Client: The target is large ribosomal subunit protein uL23 from the Parcubacteria group, possibly just one domain of it.

Target sequence: MAQIAHNIKRSSQMLIKPHITERASILSEKGAYVFVASERATKRDIAHAVKELYNVTPVKVNVISVPSKRRIGRRGIRGVRPGFKKAIIFLKPGEKIDLG

Starting 93-residue minibinder: DYYDILKYIFEDLQEMVEANKENAREAKRKIRELRRQGREEEAEELIDDFQDQVDGLLFLIALFREAAREAGDDDYYEYFSEYDGYEDFENYA

This is the structural model for those sequences.
């Protein structure tokens, strides 16, 4: 039980959320889904998380890294927007992820 | 409505295109350093990784352009028409 709960928590840390789009019909007709993932996630981490959270095994994962950005605000205060990844998840024809 | 969805996707793609340009510059820098160190296999892995990112981005752009065409939005359809994404990485293949 503790090992299963730990594995689910790790998957949630790697795969943050489905990317918000109502265009699922176009993407899902091509068997593709987009997610936001941790900047530390690998393709393998993301594929594993999708399998654990949605019970499908991706046939392919493409990853686009969005690097962190340094910001200098008013009065010279510095900040950083953290980096993240966008993952494109490809499924077998006919497979779907219910995103809500 | 359909136009609001296109606008949302368009803005998302603009962000990814800018990220891809930055990723290309960083990848080229890392590849040069790896090759200087004789670490050719790691350099080739970075080339493959970047080309794979571009393939994913271009796939999303193609879907966006298809949606724009179906909506009759010529401005959105043409916005990315000249973007190839590889940023001179063709010289590494």

Where is the site?

Consultant: It spans the target's loop at His19, the helical stretch from Arg23 to Lys30, and strands bearing Val34, Lys60 to Ser65, and Lys86 to Phe90, plus Lys43. Two binder helices face it. All structures and binding outcomes here are computer predictions, not measurements. Each round mutates the template, the best binder so far.

Client: True or false: Glu22 to Lys, Asn23 to Glu and Lys28 to Arg should outperform the starting template.

Consultant: False, predicted binding is far worse, with no reliable pose. In the template's first helix, Glu22 rests against target Pro67, Asn23 hydrogen-bonds to the target's Ser65 backbone, and Lys28 makes no lasting contact. Losing that hydrogen bond may contribute.

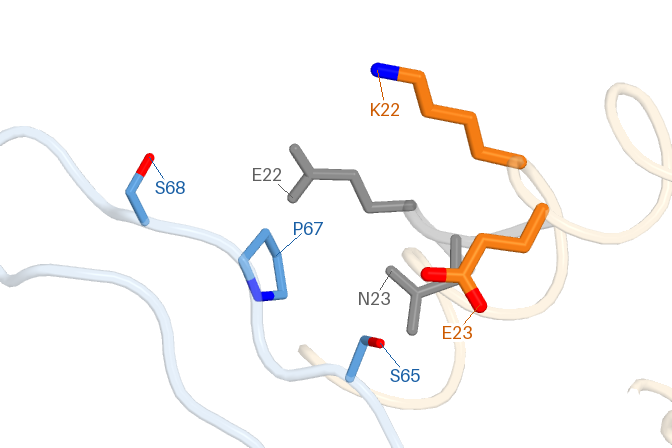
Binder Asn23 to Glu and Glu22 to Lys near target Ser65 and Pro67, with old side chains gray, new ones orange and target residues blue. Each close-up shows one of several predicted models, with close polar atoms joined by dashes; a bond that most other predictions lack is treated as absent in the text.

Client: Which way do Asn20 to Val and Ala67 to Leu shift affinity?

Consultant: Upward, by prediction, making this the template. Val20 brushes target Ile64, where Asn had no stable contact. On the second helix, Leu67 packs against target Ile26, which Ala hardly reached. Both plausibly add hydrophobic burial.

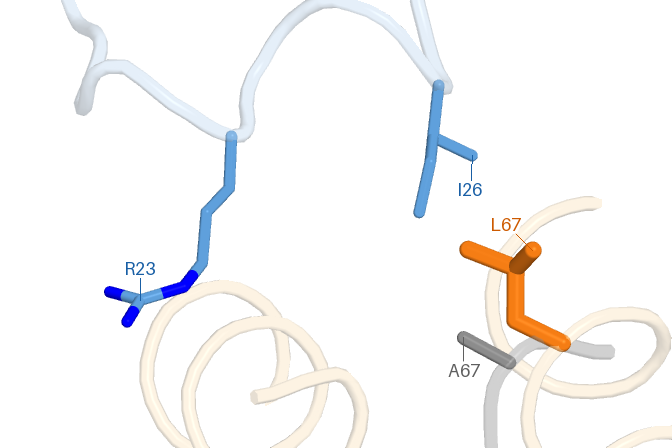
Binder Ala67 to Leu, with target Arg23 and Ile26.

Client: Is binding enhanced by Asp52 to Glu, Gln53 to Asp and Gly56 to Leu?

Consultant: No, it is predicted to fall sharply, and placement becomes uncertain. The template's Asp52 pairs with target Lys43 and hydrogen-bonds to Asn62 and Val63, while Gln53 meets target Ile64 and Ser65. Gly56 lies close to target Asn62 and Ile88, so leucine may not fit.

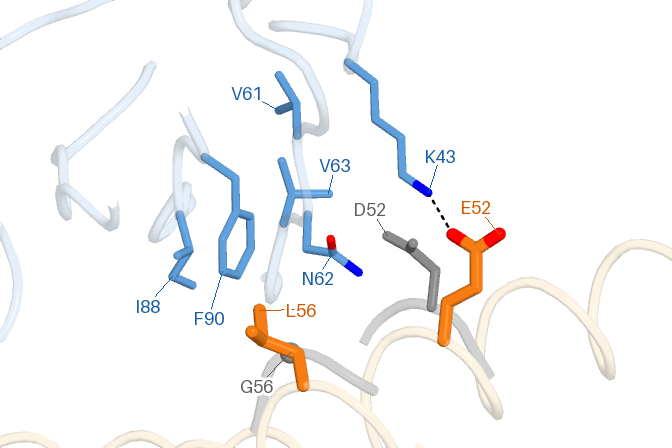
Binder Asp52 to Glu and Gly56 to Leu, with target Lys43, Asn62 and Ile88.

Client: Do Tyr8 to Leu, Asp12 to Asn and Leu60 to Phe leave binding unchanged?

Consultant: No, modelled binding goes down. Leu8 loses tyrosine's contacts with target His19 and Thr21. Asn12 hydrogen-bonds to target Lys86 but gives up the salt bridge, a likely cost. Phe60 reaches beyond target Ile88 to Ile20 and Val34, apparently without compensating.

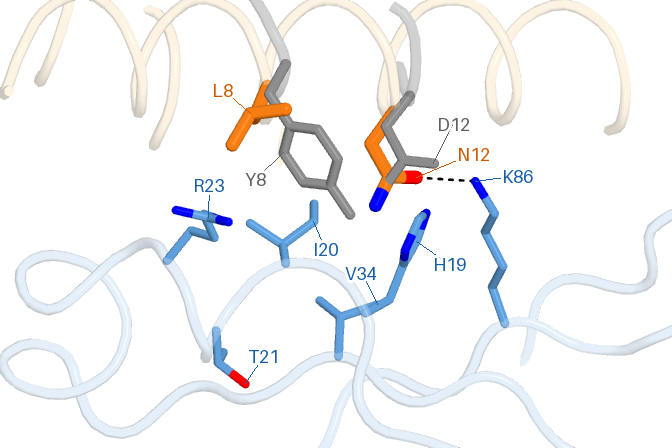
Binder Asp12 to Asn and Tyr8 to Leu, with target His19, Thr21 and Lys86.

Client: True or false: Asp52 to Glu with Leu57 to Glu would beat the template.

Consultant: False, they roughly tie in prediction. Glu52 keeps the salt bridge to target Lys43, and position 57 only grazes target Ile64 either way. This suggests the earlier collapse involved position 53 or 56.

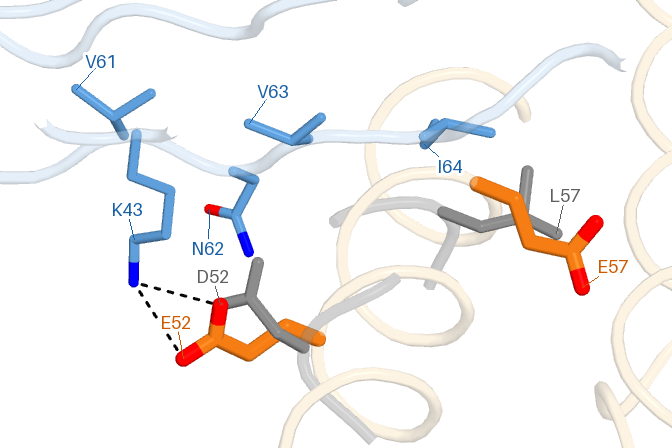
Binder Asp52 to Glu and Leu57 to Glu, with target Lys43, Asn62 and Ile64.

Client: Where do Tyr8 to Asp, Asp55 to Glu and Phe59 to Ile take affinity?

Consultant: Upward, as computed, and all three carry forward. The longer Glu55 reaches target Lys60 for a salt bridge. Ile59 keeps target Phe90 and trades Ala32 for Lys60. Asp8 loses tyrosine's contacts, but binder Ile9, Met16 and Val20 gain packing on target Leu27, Val34 and Ile64 respectively, suggesting a snugger fit.

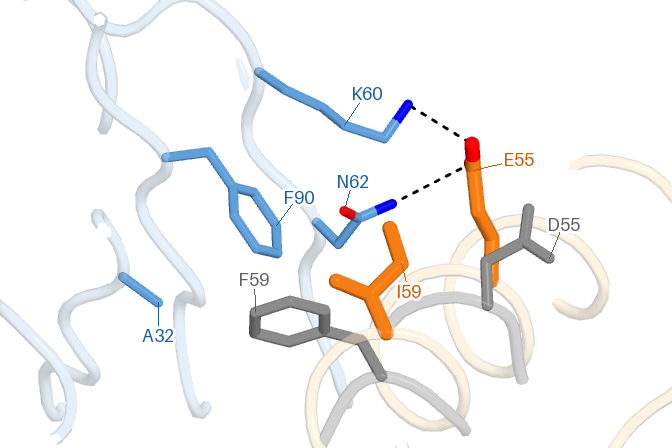
Binder Phe59 to Ile and Asp55 to Glu, with target Ala32, Lys60 and Phe90.

Client: Do Asp4 to Tyr, Asp52 to Ala and Leu60 to Ser enhance binding?

Consultant: No, it is expected to be greatly diminished. Ala52 cannot make the salt bridge to target Lys43 or the side-chain hydrogen bond to Asn62, and small, polar Ser60 scarcely reaches target Ile88. Position 4 contributes little contact either way.

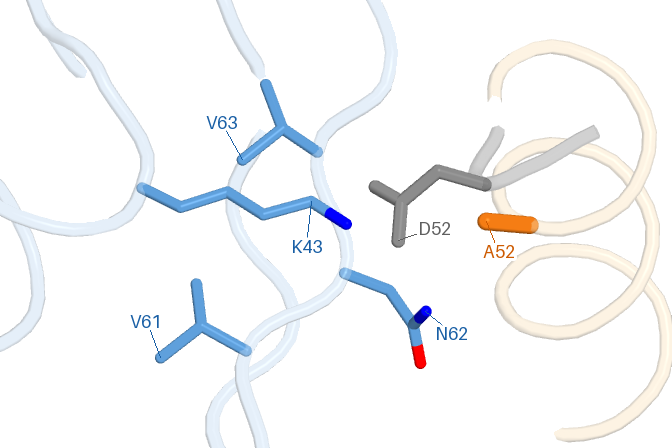
Binder Asp52 to Ala, with target Lys43 and Asn62.

Client: Is binding unchanged with Asp12 to Trp, Met16 to Glu and Asn23 to Gln?

Consultant: No, predicted binding plunges, and no pose is dependable. Tryptophan removes the charge facing target Lys86, while glutamate puts one where Met16 nestles against target Val34 and Ile64. Gln23 might also disturb the bond to target Ser65.

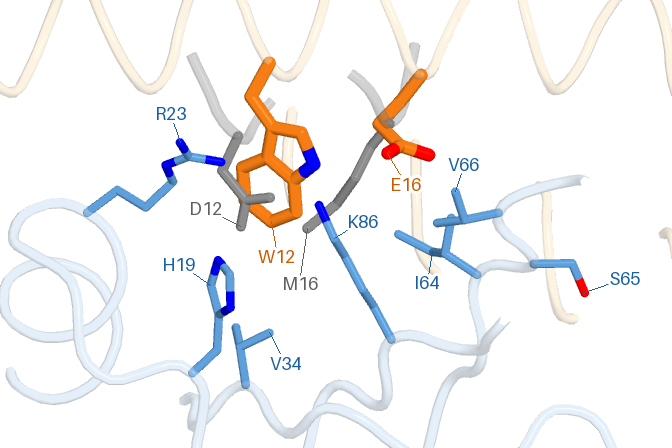
Binder Asp12 to Trp and Met16 to Glu, with target His19, Val34, Ile64 and Lys86.

Client: True or false: Ile5 to Thr, Gly56 to Tyr and Leu60 to Ile would outperform the template.

Consultant: False, they should underperform badly. Thr5 loosens the packing on target Arg23 and Ile26, while Ile60 keeps Ile88. Tyr56 spreads across the target's strands, but binder Asp12 loses its hydrogen bond to target His19. The ring may wedge the binder out of position.

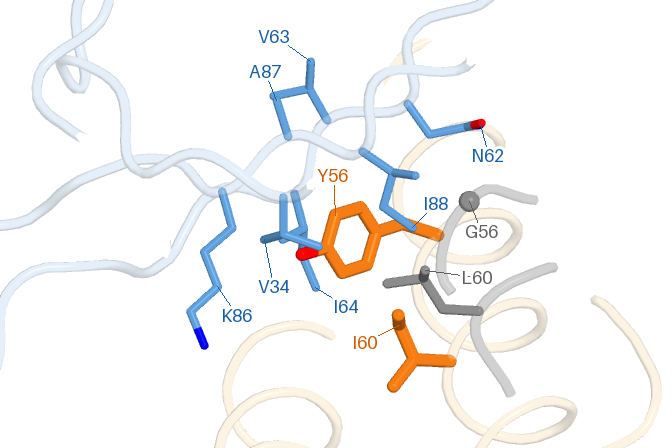
Binder Gly56 to Tyr and Leu60 to Ile, with target Asn62, Ile64 and Ile88.

Client: Which direction for Glu15 to Tyr, Glu22 to Arg and Asn23 to Asp?

Consultant: Steeply downward in predicted affinity, without a trustworthy pose. Tyrosine cannot replace Glu15's salt bridges to target Arg81 and Lys86. Aspartate lacks Asn23's hydrogen-bond donor, perhaps needed at target Ser65, and Arg22 reverses the charge beside target Pro67.

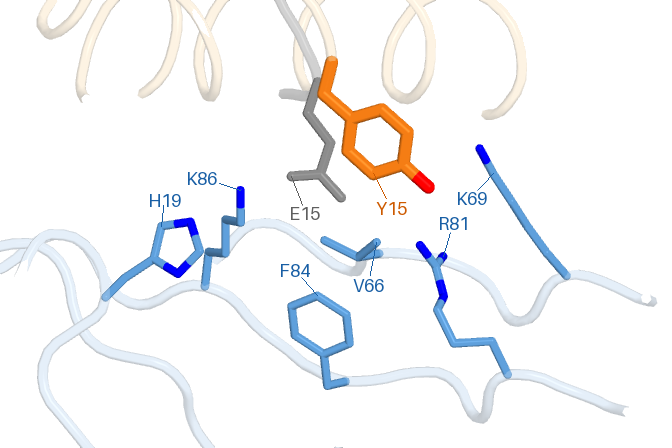
Binder Glu15 to Tyr, with the variant laid onto the earlier design's pose, near target Arg81 and Lys86.

Client: Is binding enhanced by Leu57 to Lys and Glu66 to Phe?

Consultant: No, the model has it much diminished. Phe66 gives up the salt bridge to target Lys30 and finds no lasting partner. Lys57 still skims target Ile64, but its positive charge may suit this lysine-rich surface poorly.

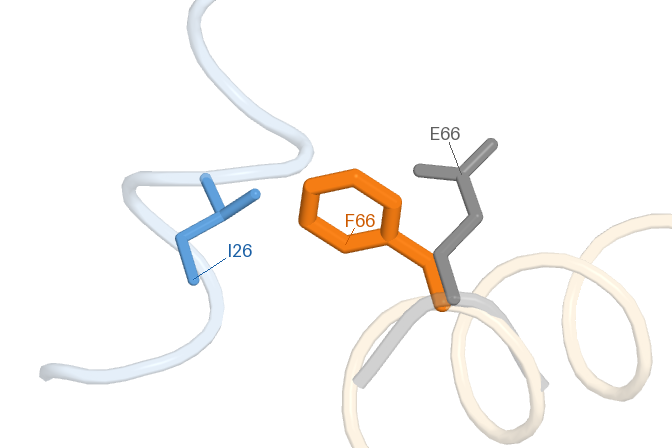
Binder Glu66 to Phe, with the old binder laid onto the new pose, near target Ile26.

Client: Do Asp52 to Trp, Glu55 to Pro and Leu67 to Ile leave binding unchanged?

Consultant: No, computed binding goes far down. The salt bridges to target Lys43 and Lys60 both vanish, and proline may distort the second helix. Ile67 keeps target Ile26 and adds Lys30, so it seems the least likely cause.

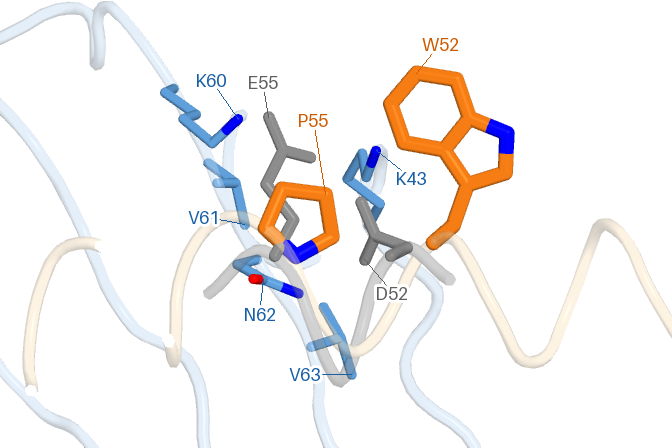
Binder Asp52 to Trp and Glu55 to Pro, with target Lys43, Lys60 and Asn62.

Client: True or false: Ile5 to Tyr, Asp8 to Tyr and Glu55 to Asp would beat the template.

Consultant: False, the prediction is about even. Tyr5 keeps target Arg23 and Ile26, Tyr8 adds packing on Arg23, and Asp55 still pairs with target Lys60. The shorter acid apparently suffices here.

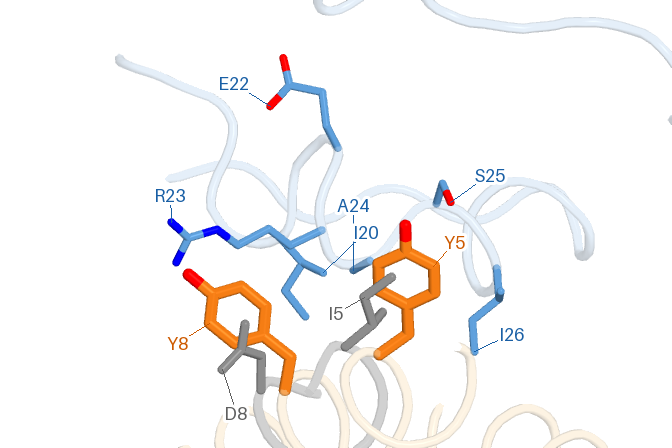
Binder Ile5 to Tyr and Asp8 to Tyr, with target Arg23 and Ile26.

Client: How do Asp12 to Asn, Glu15 to Tyr and Glu66 to Phe shift affinity?

Consultant: Downward; a large drop is likely. Three acids lose their salt bridges to target Lys86, Arg81 and Lys30. Tyr15 now lies against target Val66 and Phe84, and Phe66 against Lys30, but that packing seems a poor substitute.

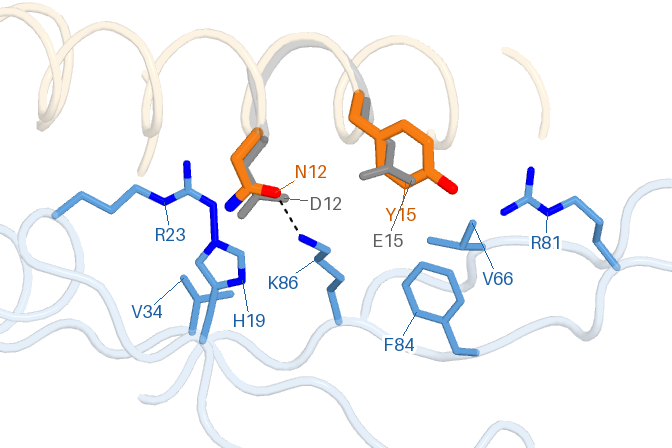
Binder Asp12 to Asn and Glu15 to Tyr, with target Arg81, Phe84 and Lys86.

Client: Do Met16 to Leu and Gln53 to Asp enhance binding?

Consultant: No, it is predicted to weaken. Leu16 loses methionine's reach to target Val34. Asp53 leaves target Ile64 for a salt bridge to Lys43 and hydrogen bonds to Asn62 and Val63. The lost packing may outweigh those gains.

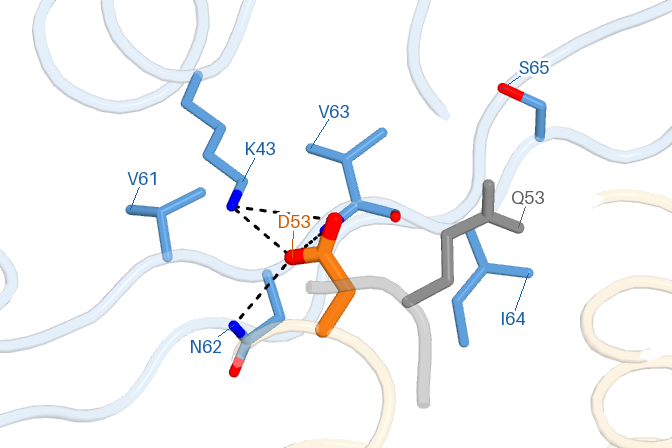
Binder Gln53 to Asp, with target Lys43, Asn62 and Ile64.

Client: Is binding unchanged by Val20 to Ile, Glu55 to Ser and Glu70 to Val?

Consultant: No, expected binding goes down. Ile20 keeps target Ile64, but Ser55 offers target Lys60 only a hydrogen bond, and Val70 abandons the salt bridge to target Lys30. Lost charge pairing is the likely reason.

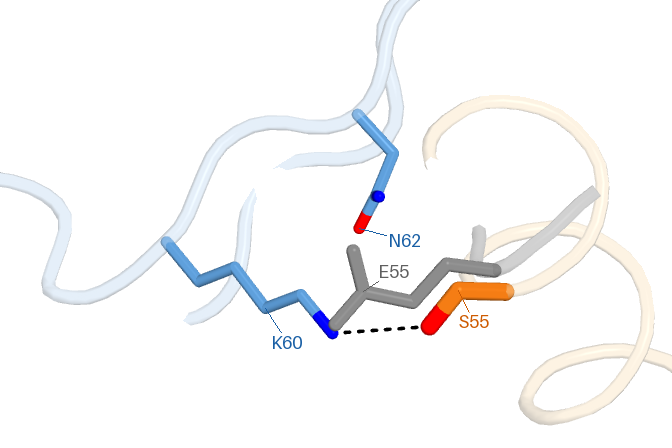
Binder Glu55 to Ser, with target Lys60 and Asn62.

Client: True or false: Gln53 to Phe, Leu60 to Phe and Glu66 to Met would outperform the template.

Consultant: False, they are predicted to do far worse, with the pose unresolved. The rings may crowd target Ile64 and Ile88, where Gln53 and Leu60 sit, and methionine cannot pair with target Lys30's charge.

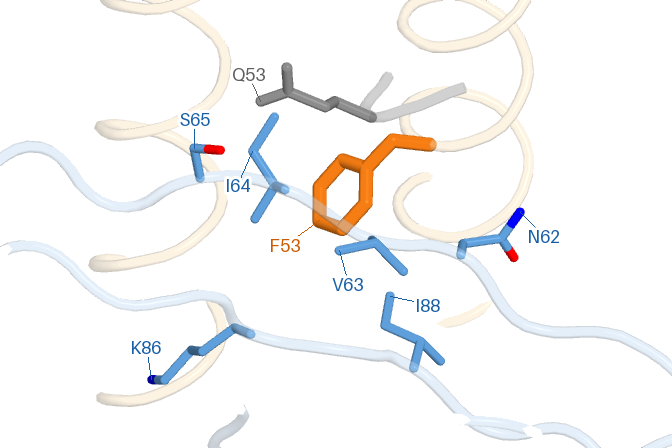
Binder Gln53 to Phe, with target Asn62, Ile64 and Ile88.

Client: Which way do Ile9 to Leu, Glu15 to Met and Glu66 to Lys move affinity?

Consultant: Downward, the model suggests. Leu9 keeps target Ile20 but loses Leu27. Met15 swaps its salt bridges for packing on target Val66 and Phe84, and Lys66 turns the attraction to target Lys30 into probable repulsion.

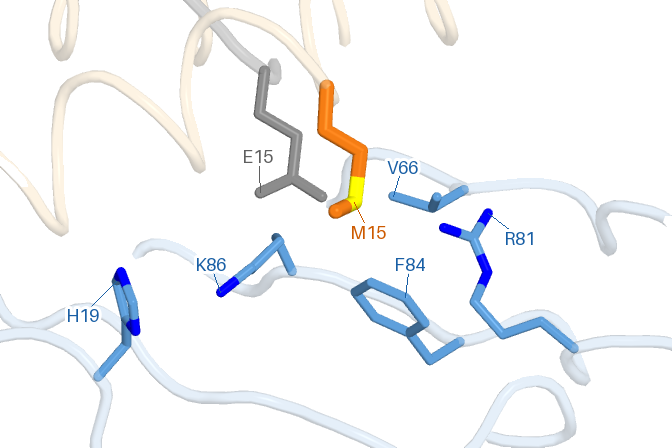
Binder Glu15 to Met, with target Val66, Arg81, Phe84 and Lys86.

Client: Is binding enhanced by Ile5 to Arg, Asp12 to Glu and Leu63 to Ile?

Consultant: Yes, predicted binding is enhanced, and this becomes the template. Glu12 keeps aspartate's bonds to target His19 and Lys86 and adds packing on Lys86. Arg5 retains target Ile26 but not Arg23. Ile63 stays against target Lys30, which binder Leu67 now joins. Closer packing may explain the gain, though no mutation is isolated.

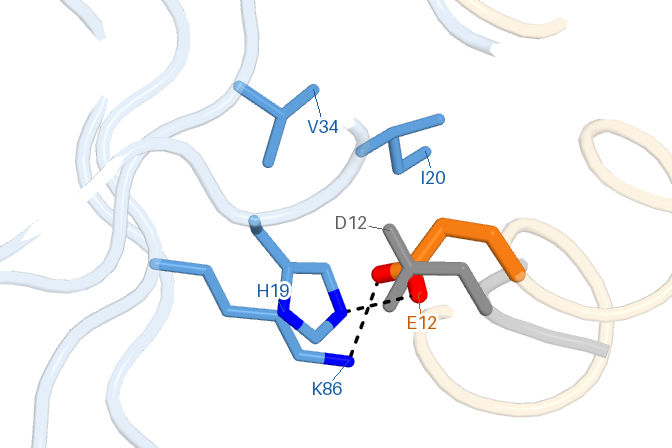
Binder Asp12 to Glu, with target His19, Ile20 and Lys86.

Client: Which design is best overall?

Consultant: That one, with a confidently modelled interface and far better predicted binding than the start. Its new residues are Arg5, Asp8, Glu12, Val20, Glu55, Ile59, Ile63 and Leu67.

Final sequence: DYYDRLKDIFEELQEMVEAVKENAREAKRKIRELRRQGREEEAEELIDDFQDQVEGLLILIAIFRELAREAGDDDYYEYFSEYDGYEDFENYA

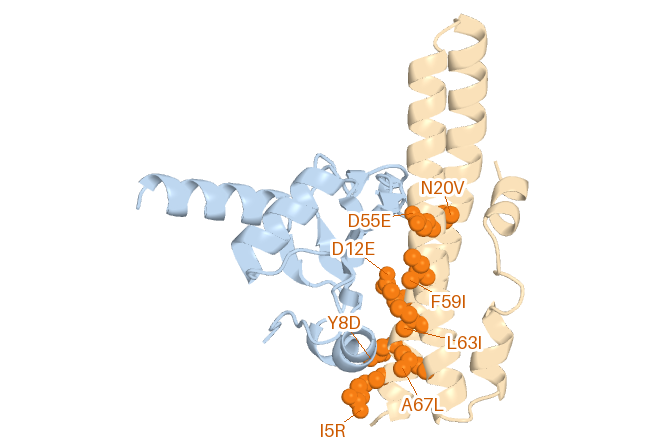
The final complex, target pale blue and binder pale orange, with side chains that differ from the start as orange spheres.

Client: What does this target want from a binder?

Consultant: Since mutations come in groups, individual preferences are inferred. The predictions favor acids facing the target's lysines: binder positions 12 and 15 at Lys86, 52 at Lys43, 55 at Lys60, and 66 and 70 at Lys30. Between them, they favor aliphatic packing: binder Ile9 and Leu67 on the target's Ile26 and Leu27 patch, Met16 and Val20 on target Ile64, Ile59 on target Phe90, and Leu60 on target Ile88. They also favor keeping binder Asn23 and Gln53 beside the target's Ile64 and Ser65. They disfavor neutralizing or reversing those acids, charging position 16, putting proline in the second helix, and adding bulk at Gly56 or rings at 53 and 60.